# Side-chain changes in a minibinder for peptidyl-prolyl cis-trans isomerase

The target is peptidyl-prolyl cis-trans isomerase.

Target sequence: MANRIAKIETNMGTIRFELLEEDAPKTTDNFIQLAGRGYYDGVIFHRVIDGFMIQGGDPTGTGRGGESAAGGRFADEINRGSELYRGAYTKGTVAMANAGPNTNGSQFFIMHADYALPPSYSKFGRVVEGQDIVDQIAKLKRDRNDRPLQDVRMEKVSIEPSNE

Starting binder sequence: DEEEKKMLGPITDSSDEGAKEHFELLKELYEFNKEQGVKKEKIVKVFKKELEKLKKRVKKEGEESEEIKENLEEVLEEFEEFFKEIQ

Predicted starting complex, target first:
Amino acid sequence: MANRIAKIETNMGTIRFELLEEDAPKTTDNFIQLAGRGYYDGVIFHRVIDGFMIQGGDPTGTGRGGESAAGGRFADEINRGSELYRGAYTKGTVAMANAGPNTNGSQFFIMHADYALPPSYSKFGRVVEGQDIVDQIAKLKRDRNDRPLQDVRMEKVSIEPSNE
Amino acid sequence: DEEEKKMLGPITDSSDEGAKEHFELLKELYEFNKEQGVKKEKIVKVFKKELEKLKKRVKKEGEESEEIKENLEEVLEEFEEFFKEIQ
């Protein structure tokens, strides 16, 4: 079965990523439900780090908020023995941000560059278009808390059908 | 600096209910950065800042509830023990 595509329309351009529905069925379903409710519409990338990643998906914009589609937090989907988790978090990987084991809500990050992280963040997507937009966002000037000086807003987040 | 910011990874801020899980993640990040060959002094510097943040949380949030205070103080004690071990 072909994976669906998430489309993030930002004020800096459009990013599309493949939802890794076989590897992370619960995590991708969470993102699909939140997107379908407009949960991410108007939400910013509140933390961007050159040479690393861009992080968003908190409707409060503070980094302290966000809930799963079912409410609250949900379990990690990490298969340490799989090909997906061998090696670094590579450029274009989309994964859930968290505060520790099994604390997934709505916040996610997109890798701007390859970086070695422990396999503690559920990978659920892979950028297929707009990596250049991700890279531009990551290089924006930011304050001491890594927040872009001018908001980068996800104006619309939607789910596209798989290739047919 | 930039490298120090990357050591904490793409974390979210924790609640009082998530403080224990957050400390577990920080321990994993410590071990991981050590395995990657990051200098101990650099790792300790980053984790000292996280310890100071927790101390401030205990003071501010502990005034709201005895349950919150007890939970945060338990995590703080574990974090302080861990921090002594890694120095």

All structures and effects on binding described here are a prediction model's estimates, not measurements.

## 1. Thr12Ser + Asn33Tyr + Ser65Asp

In the binder's first loop, Thr12 lies against target Ala97, Asn98 and Gln107 and hydrogen-bonds to the backbone of Asn98 and Ala99. Binder Asn33 and Ser65 make no lasting contact. What is modeled is the triple mutation, and it appears to leave binding essentially unaffected, so the starting sequence remains the working design.

Ser12 keeps the Asn98 bond but loses Ala97 and Ala99, while Tyr33 grazes the target. A new hydrogen bond from binder Glu3 to target Tyr115 may help offset the losses.

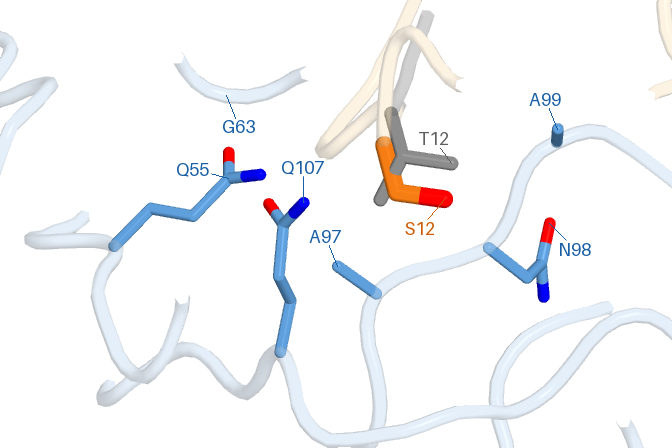
Thr12Ser, with the old side chain gray, the new one orange and target residues, including Ala97, Asn98 and Gln107, blue. Only one of the repeated predictions is pictured each time, with dashes for its possible hydrogen bonds; a bond that most other predictions lack is treated as absent in the text.

## 2. Glu41Lys

Glu41, in binder helix 3, has no persistent target partner. Put simply, Glu41Lys is predicted to make the binder stick far less tightly, and it is dropped. No reliable bound arrangement emerges, and interface contacts do not explain the loss.

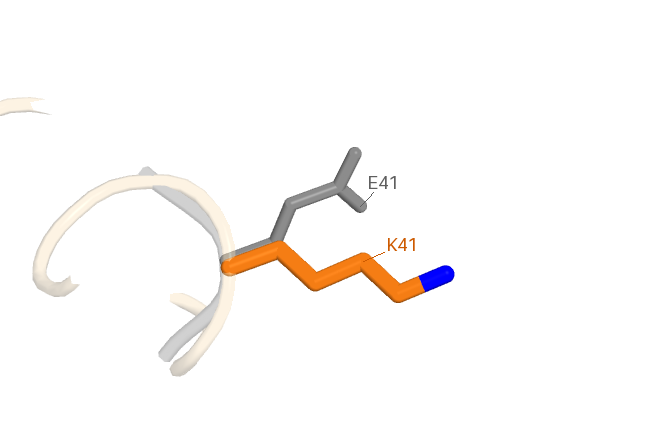
Glu41Lys, overlaid on the earlier design's pose, with no target residue near enough to draw.

## 3. Gly9Tyr

Binder loop residue Gly9 hydrogen-bonds through its backbone to target Arg47. Predicted binding, given Gly9Tyr, drops sharply, and glycine stays. The variant cannot be placed with confidence. The loop may need glycine's small size or its access to unusual backbone angles.

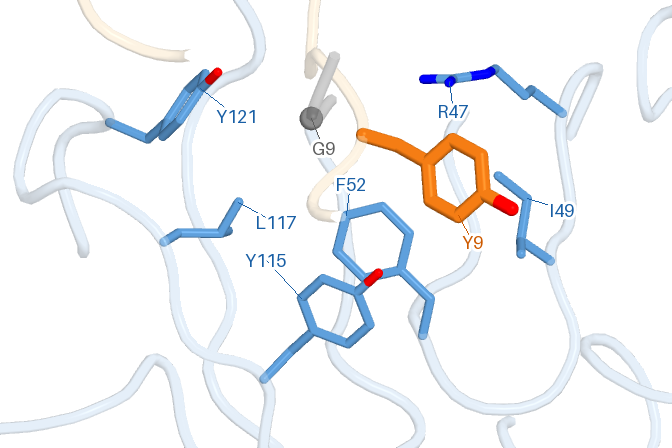
Gly9Tyr with target Arg47, Ile49, Phe52 and Tyr121.

## 4. Glu2Phe + Asp13Glu + Glu21His + Glu28Asp

Binder Glu2, in helix 1, pairs with target Arg142, and loop residue Asp13 meets target Gly63 and Arg64. In helix 2, Glu21 rests on target Gly100, Pro101 and Thr103, while Glu28 engages target Arg80, Pro118 and Ser120. Relative to the working design, the set seems to disfavor complex formation in the model and is discarded.

Phe2 trades its salt bridge for packing around target Ile49, Glu13 gains a bridge to Arg64, and His21 retains only Thr103. Asp28 loses its partners, probably for lack of reach, though its share of the loss is unknown.

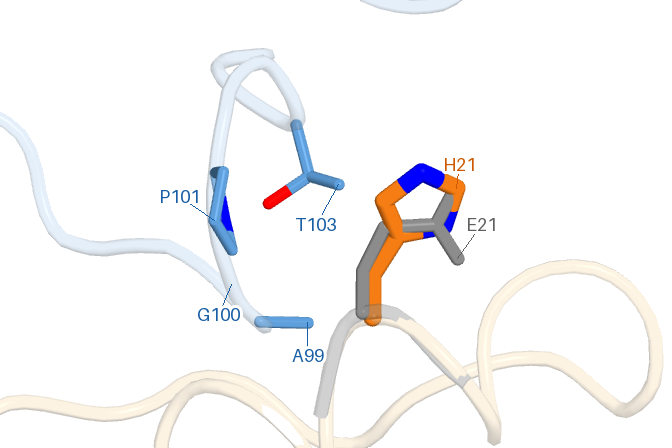
Glu21His with target Gly100, Pro101 and Thr103.

## 5. Asp13Ala + Glu24Asp + Leu29Lys + Phe32Ile

Binder Asp13 adjoins target Gly63 and Arg64. Along helix 2, Glu24 touches target Pro101, Leu29 touches target Pro118, and Phe32 covers target Ala116 through Pro118. With these mutations, the binder is expected to bind much less tightly, and none is kept.

The model finds no dependable complex. Adding a charge and removing an aromatic ring beside a nonpolar patch could be costly, but neither change is tested alone.

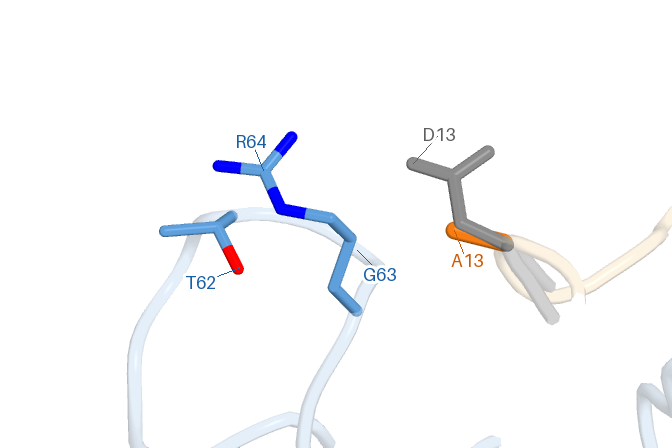
Asp13Ala with target Thr62, Gly63 and Arg64.

## 6. Thr12Ser + Ser14Pro + Ser15Asp + Asn33Tyr

Binder Thr12 bonds to target Asn98 and Ala99, Ser14 brushes Ala99, and Ser15 and Asn33 lack stable partners. As modeled, this combination appears to enhance binding, and all four mutations enter the working design.

Asp15 forms a salt bridge with target Arg73, Ser12 preserves threonine's hydrogen bonds, and Pro14 and Tyr33 touch only lightly. Since Thr12Ser and Asn33Tyr also appear in the neutral first round, the gain plausibly comes from the new charge pair, from proline stiffening the loop, or both.

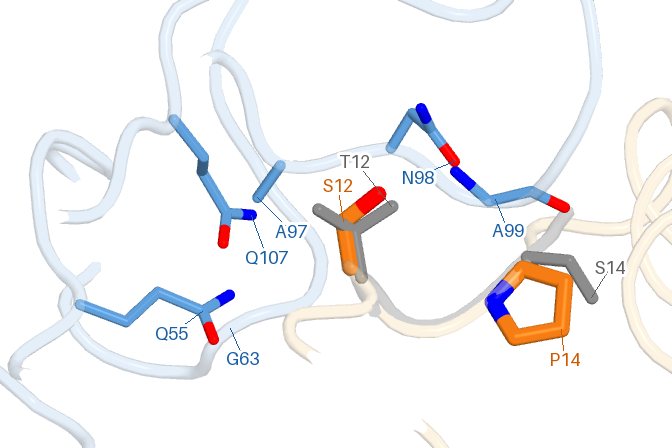
Thr12Ser + Ser14Pro with target Asn98, Ala99 and Gln107.

## 7. Pro14Val + Leu25Met + Tyr33Leu

Binder Pro14 skims target Ala99, Leu25 in helix 2 sits on target Gly100, and Tyr33 skims target Tyr115 through Leu117. Computed binding, given these mutations, drops steeply, and the working design stands.

Val14 now packs against Ala99 and Met25 still meets Gly100, but Leu33 disengages and binder Glu28 leaves target Pro118. These modest changes do not readily explain so large a loss; reduced loop rigidity may contribute.

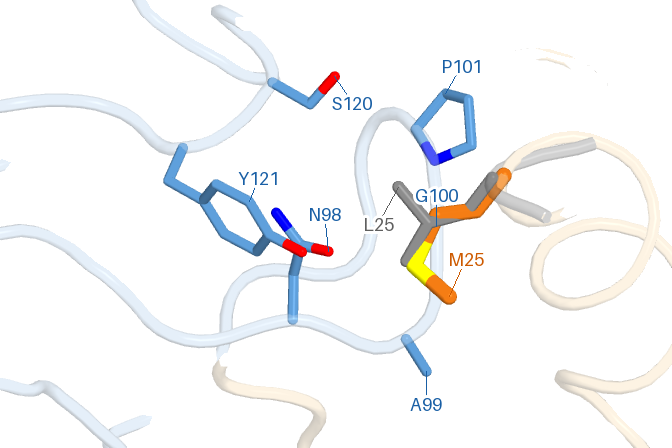
Leu25Met with target Gly100, Pro101 and Tyr121.

## 8. Pro10Met

Binder loop residue Pro10 occupies a pocket lined by target Phe52, Phe109, Leu117 and Tyr121. Relative to the working design, Pro10Met is predicted to disfavor complex formation, so proline stays.

Met10 loses Leu117 but reaches target Met53 and Ala97, and its backbone bonds to Tyr121. Proline's compact ring and restrained backbone probably suit this pocket better than a flexible chain, even one with wider contacts.

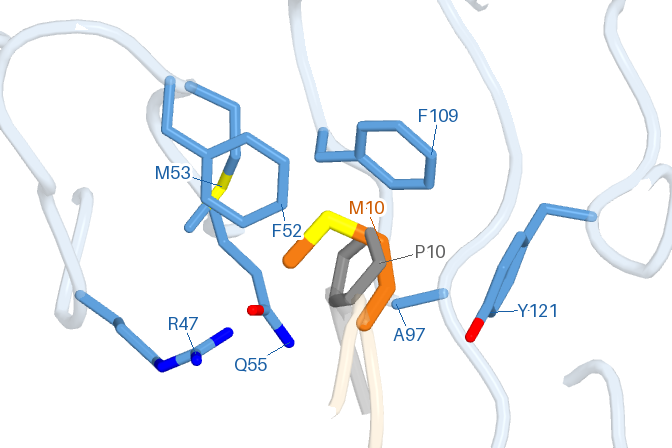
Pro10Met with target Phe52, Met53, Phe109 and Tyr121.

## 9. Gly9Ser + Glu28Asn + Tyr33Val

Binder Gly9 bonds to target Arg47, Glu28 to target Arg80 and Ser120, and Tyr33 lies loosely near target Ala116. With this set, the binder is expected to bind far less tightly, and it is set aside.

The bound position becomes uncertain. Asparagine cannot preserve a salt bridge, and round 3 suggests that replacing glycine is a further liability.

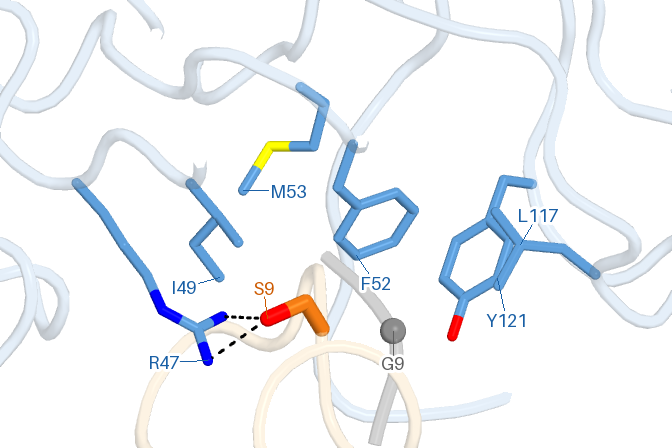
Gly9Ser with target Arg47, Phe52 and Met53.

## 10. Lys6Thr + Asp13Arg + Glu21Tyr

Lys6, in binder helix 1, lies across target Ile49, Phe52 and Tyr115 and bonds to the Gly51 backbone. Binder Asp13 now pairs with target Arg64, and Glu21 meets target Gly100 and Thr103. What is modeled here is replacing all three, which appears to impair binding severely and is not adopted.

No trustworthy placement results. Arg13 could repel Arg64, and threonine may be too short to replace lysine, but these effects cannot be separated.

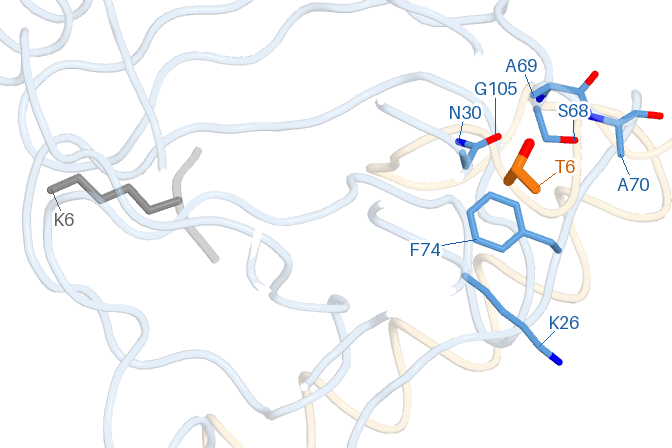
Lys6Thr, overlaid on the earlier design's pose, with target Lys26, Asn30 and Phe74.

## 11. Leu25Arg

Binder Leu25 rests against target Gly100. Put simply, Leu25Arg is predicted to make the binder stick about as before, and leucine is retained.

Arg25 keeps that contact, reaches target Tyr121, and hydrogen-bonds to target Asn98 and the Ser120 backbone. The cost of stripping water from a charged group may cancel these gains.

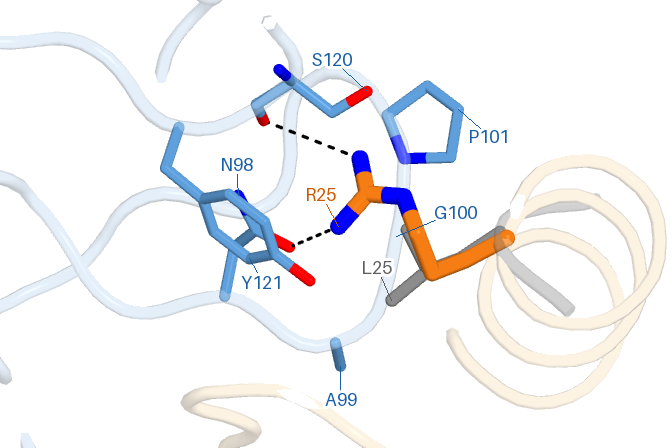
Leu25Arg with target Asn98, Gly100, Ser120 and Tyr121.

## 12. Lys5Glu + Pro10Ala + Ser12Asp + Leu25Ala

Lys5, in binder helix 1, forms a salt bridge with target Asp146. Binder Pro10 fills the pocket, Ser12 bonds to target Asn98 and Ala99, and Leu25 covers target Gly100. Predicted binding, given these mutations, falls a long way, and none is carried forward.

Glu5 sets like charges together, Ala10 loses target Phe52 and Leu117, and Ala25 scarcely reaches the surface. Asp12 bonds to target Gln55 and Gln107, but binder Ile11 and Asp13 lose their backbone bonds to target Gln55 and Gly63. Repulsion and a reseated loop may both contribute.

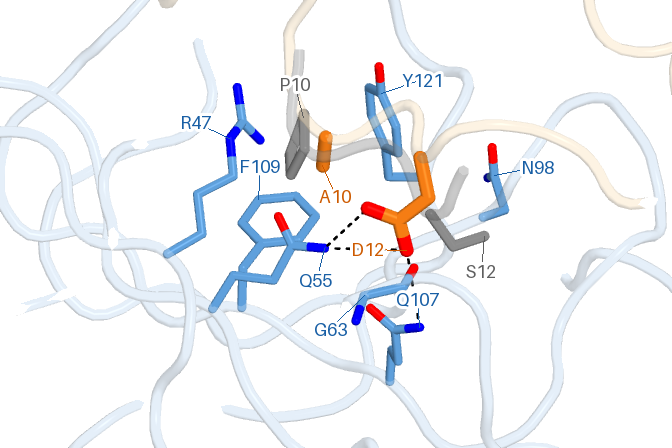
Pro10Ala + Ser12Asp with target Gln55, Asn98, Gln107 and Phe109.

## 13. Lys5Met + Leu25His + Tyr33Gln + Gln36Phe

Binder Lys5 pairs with target Asp146, Leu25 meets target Gly100, and Tyr33 and Gln36, late in helix 2, brush target Ala116. Relative to the working design, the modeled set seems to strongly disfavor complex formation and is rejected.

The complex is too uncertain for its contacts to be read. Removing the charge that pairs with Asp146 is one possible cause.

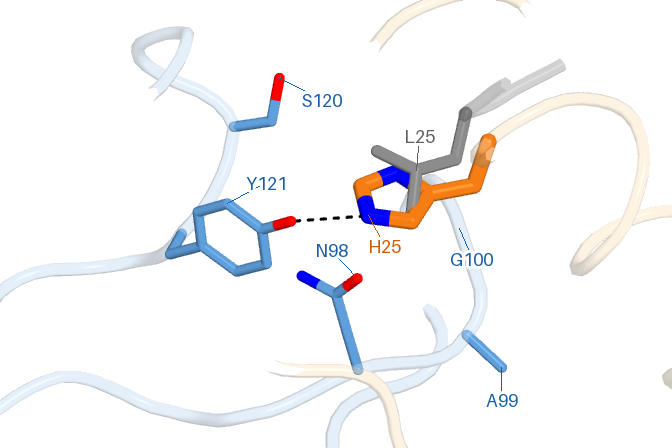
Leu25His with target Asn98, Gly100 and Tyr121.

## 14. Gly18His

Binder Gly18, in the loop before helix 2, makes only glancing contact with target Ala99. With Gly18His, the binder is expected to bind more tightly, and the mutation joins the working design.

His18 lies against target Arg73 and Thr103. The gain belongs to this lone mutation, probably because its ring covers surface that glycine cannot reach.

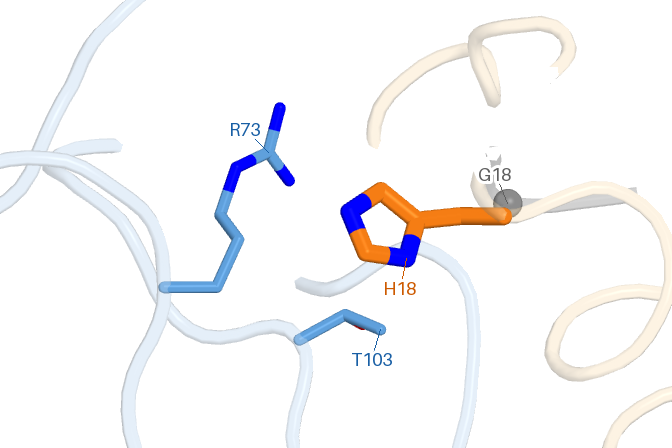
Gly18His with target Arg73 and Thr103.

## 15. Glu3Met + Gly9Trp + Pro10Leu + Ile11Ser

Binder Glu3 hydrogen-bonds to target Tyr115. The backbones of Gly9, Pro10 and Ile11 bond to target Arg47, Asn98 and Gln55 respectively, with the proline ring against target Phe109 and Tyr121. As modeled, the combination appears to impair binding, leaving the working design unchanged.

Met3 loses contact and Leu10 no longer fills the pocket. Trp9 finds target Phe52 and Ser11 bonds to the Asn98 backbone, apparently without making up for the original anchoring.

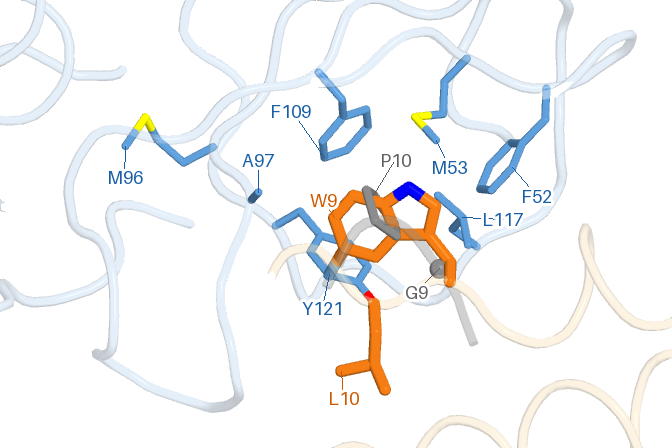
Gly9Trp + Pro10Leu with target Phe52, Phe109 and Tyr121.

## 16. Glu3Lys

Glu3, early in binder helix 1, hydrogen-bonds to target Tyr115. Put simply, Glu3Lys is predicted to make the binder stick less tightly, so glutamate stays. Lys3 merely grazes the tyrosine, likely because its ammonium group cannot accept a hydrogen bond as a carboxylate does.

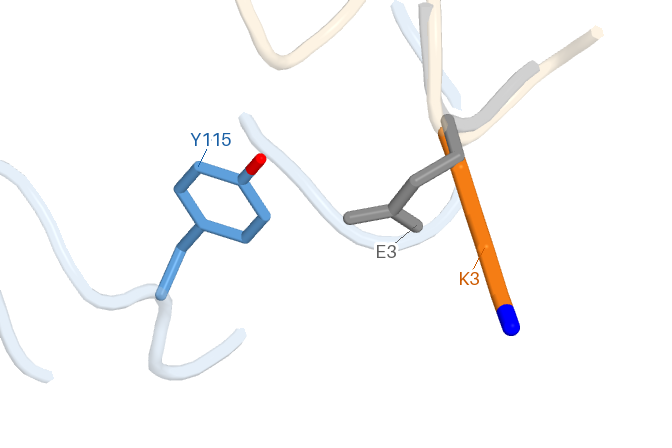
Glu3Lys with target Tyr115.

## 17. Ser12Thr + Asp13Glu + Val38Lys

Binder Ser12 bonds to target Asn98 and Ala99, Asp13 meets target Gly63 and Arg64, and Val38, in the loop after helix 2, has no regular partner. Predicted binding, given these mutations, rises, and all three are kept.

Thr12 restores packing against target Ala97, Asn98 and Gln107, Glu13 adds packing against Gly63, and Lys38 brushes target Tyr115. Binder Glu21 regains target Pro101, and binder His22 recovers a bond to Ala99. A snugger loop is a plausible cause, although no mutation is isolated.

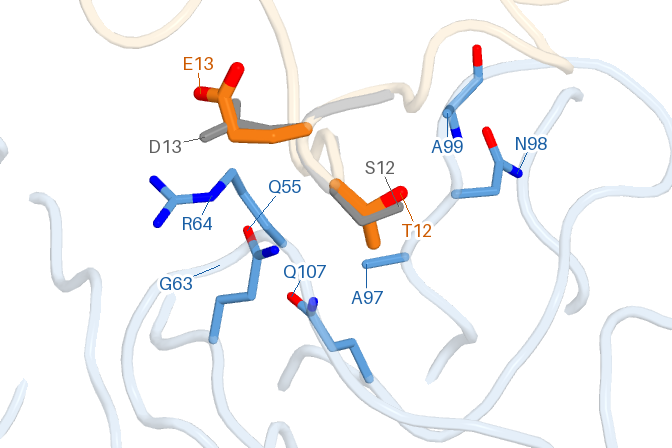
Ser12Thr + Asp13Glu with target Gly63, Arg64, Asn98 and Gln107.

## The resulting design and what the target wants

The best design is that of round 17: DEEEKKMLGPITEPDDEHAKEHFELLKELYEFYKEQGKKKEKIVKVFKKELEKLKKRVKKEGEESEEIKENLEEVLEEFEEFFKEIQ

It differs from the start by Asp13Glu + Ser14Pro + Ser15Asp + Gly18His + Asn33Tyr + Val38Lys, with position 12 back at threonine. Its predicted binding is far better, and its interface is modeled confidently.

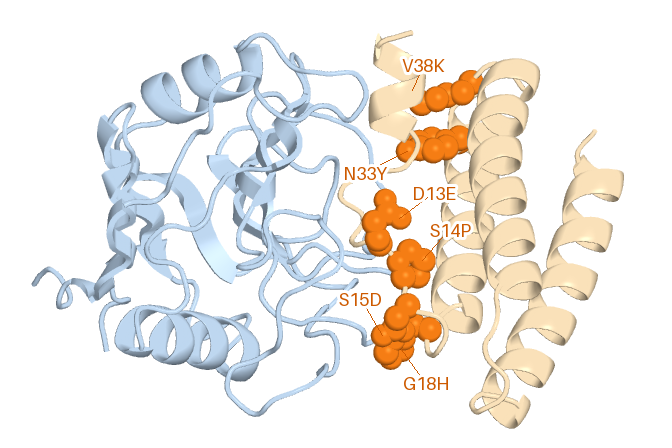
The final complex, with the target pale blue, the binder pale orange and side chains that differ from the start as orange spheres.

The predictions favor a binder loop whose backbone bonds to target Arg47, Gln55, Gly63 and Asn98, with glycine at position 9 and proline at 10 in the aromatic pocket. Threonine at 12 and an acidic residue at 13 fit well. Histidine at 18 adds packing against target Thr103. Binder Pro14 and Asp15 arrive in a favorable set, although the bridge to target Arg73 does not persist in the final model.

On helix 1, the predictions favor a hydrogen-bond acceptor at position 3 for target Tyr115. Less directly, they support lysine at 5 for target Asp146 and a long side chain at 6 over target Phe52. On helix 2, they support glutamate at 28 for target Arg80, leucine or arginine at 25 over target Gly100, and nonpolar residues at 29 and 32 against target Pro118.

They disfavor replacing binder Gly9 or Pro10 and reversing the charge of binder Glu3 or even Glu41, which lies outside the interface. Extra contacts alone, as methionine at 10 and arginine at 25 show, do not ensure tighter predicted binding.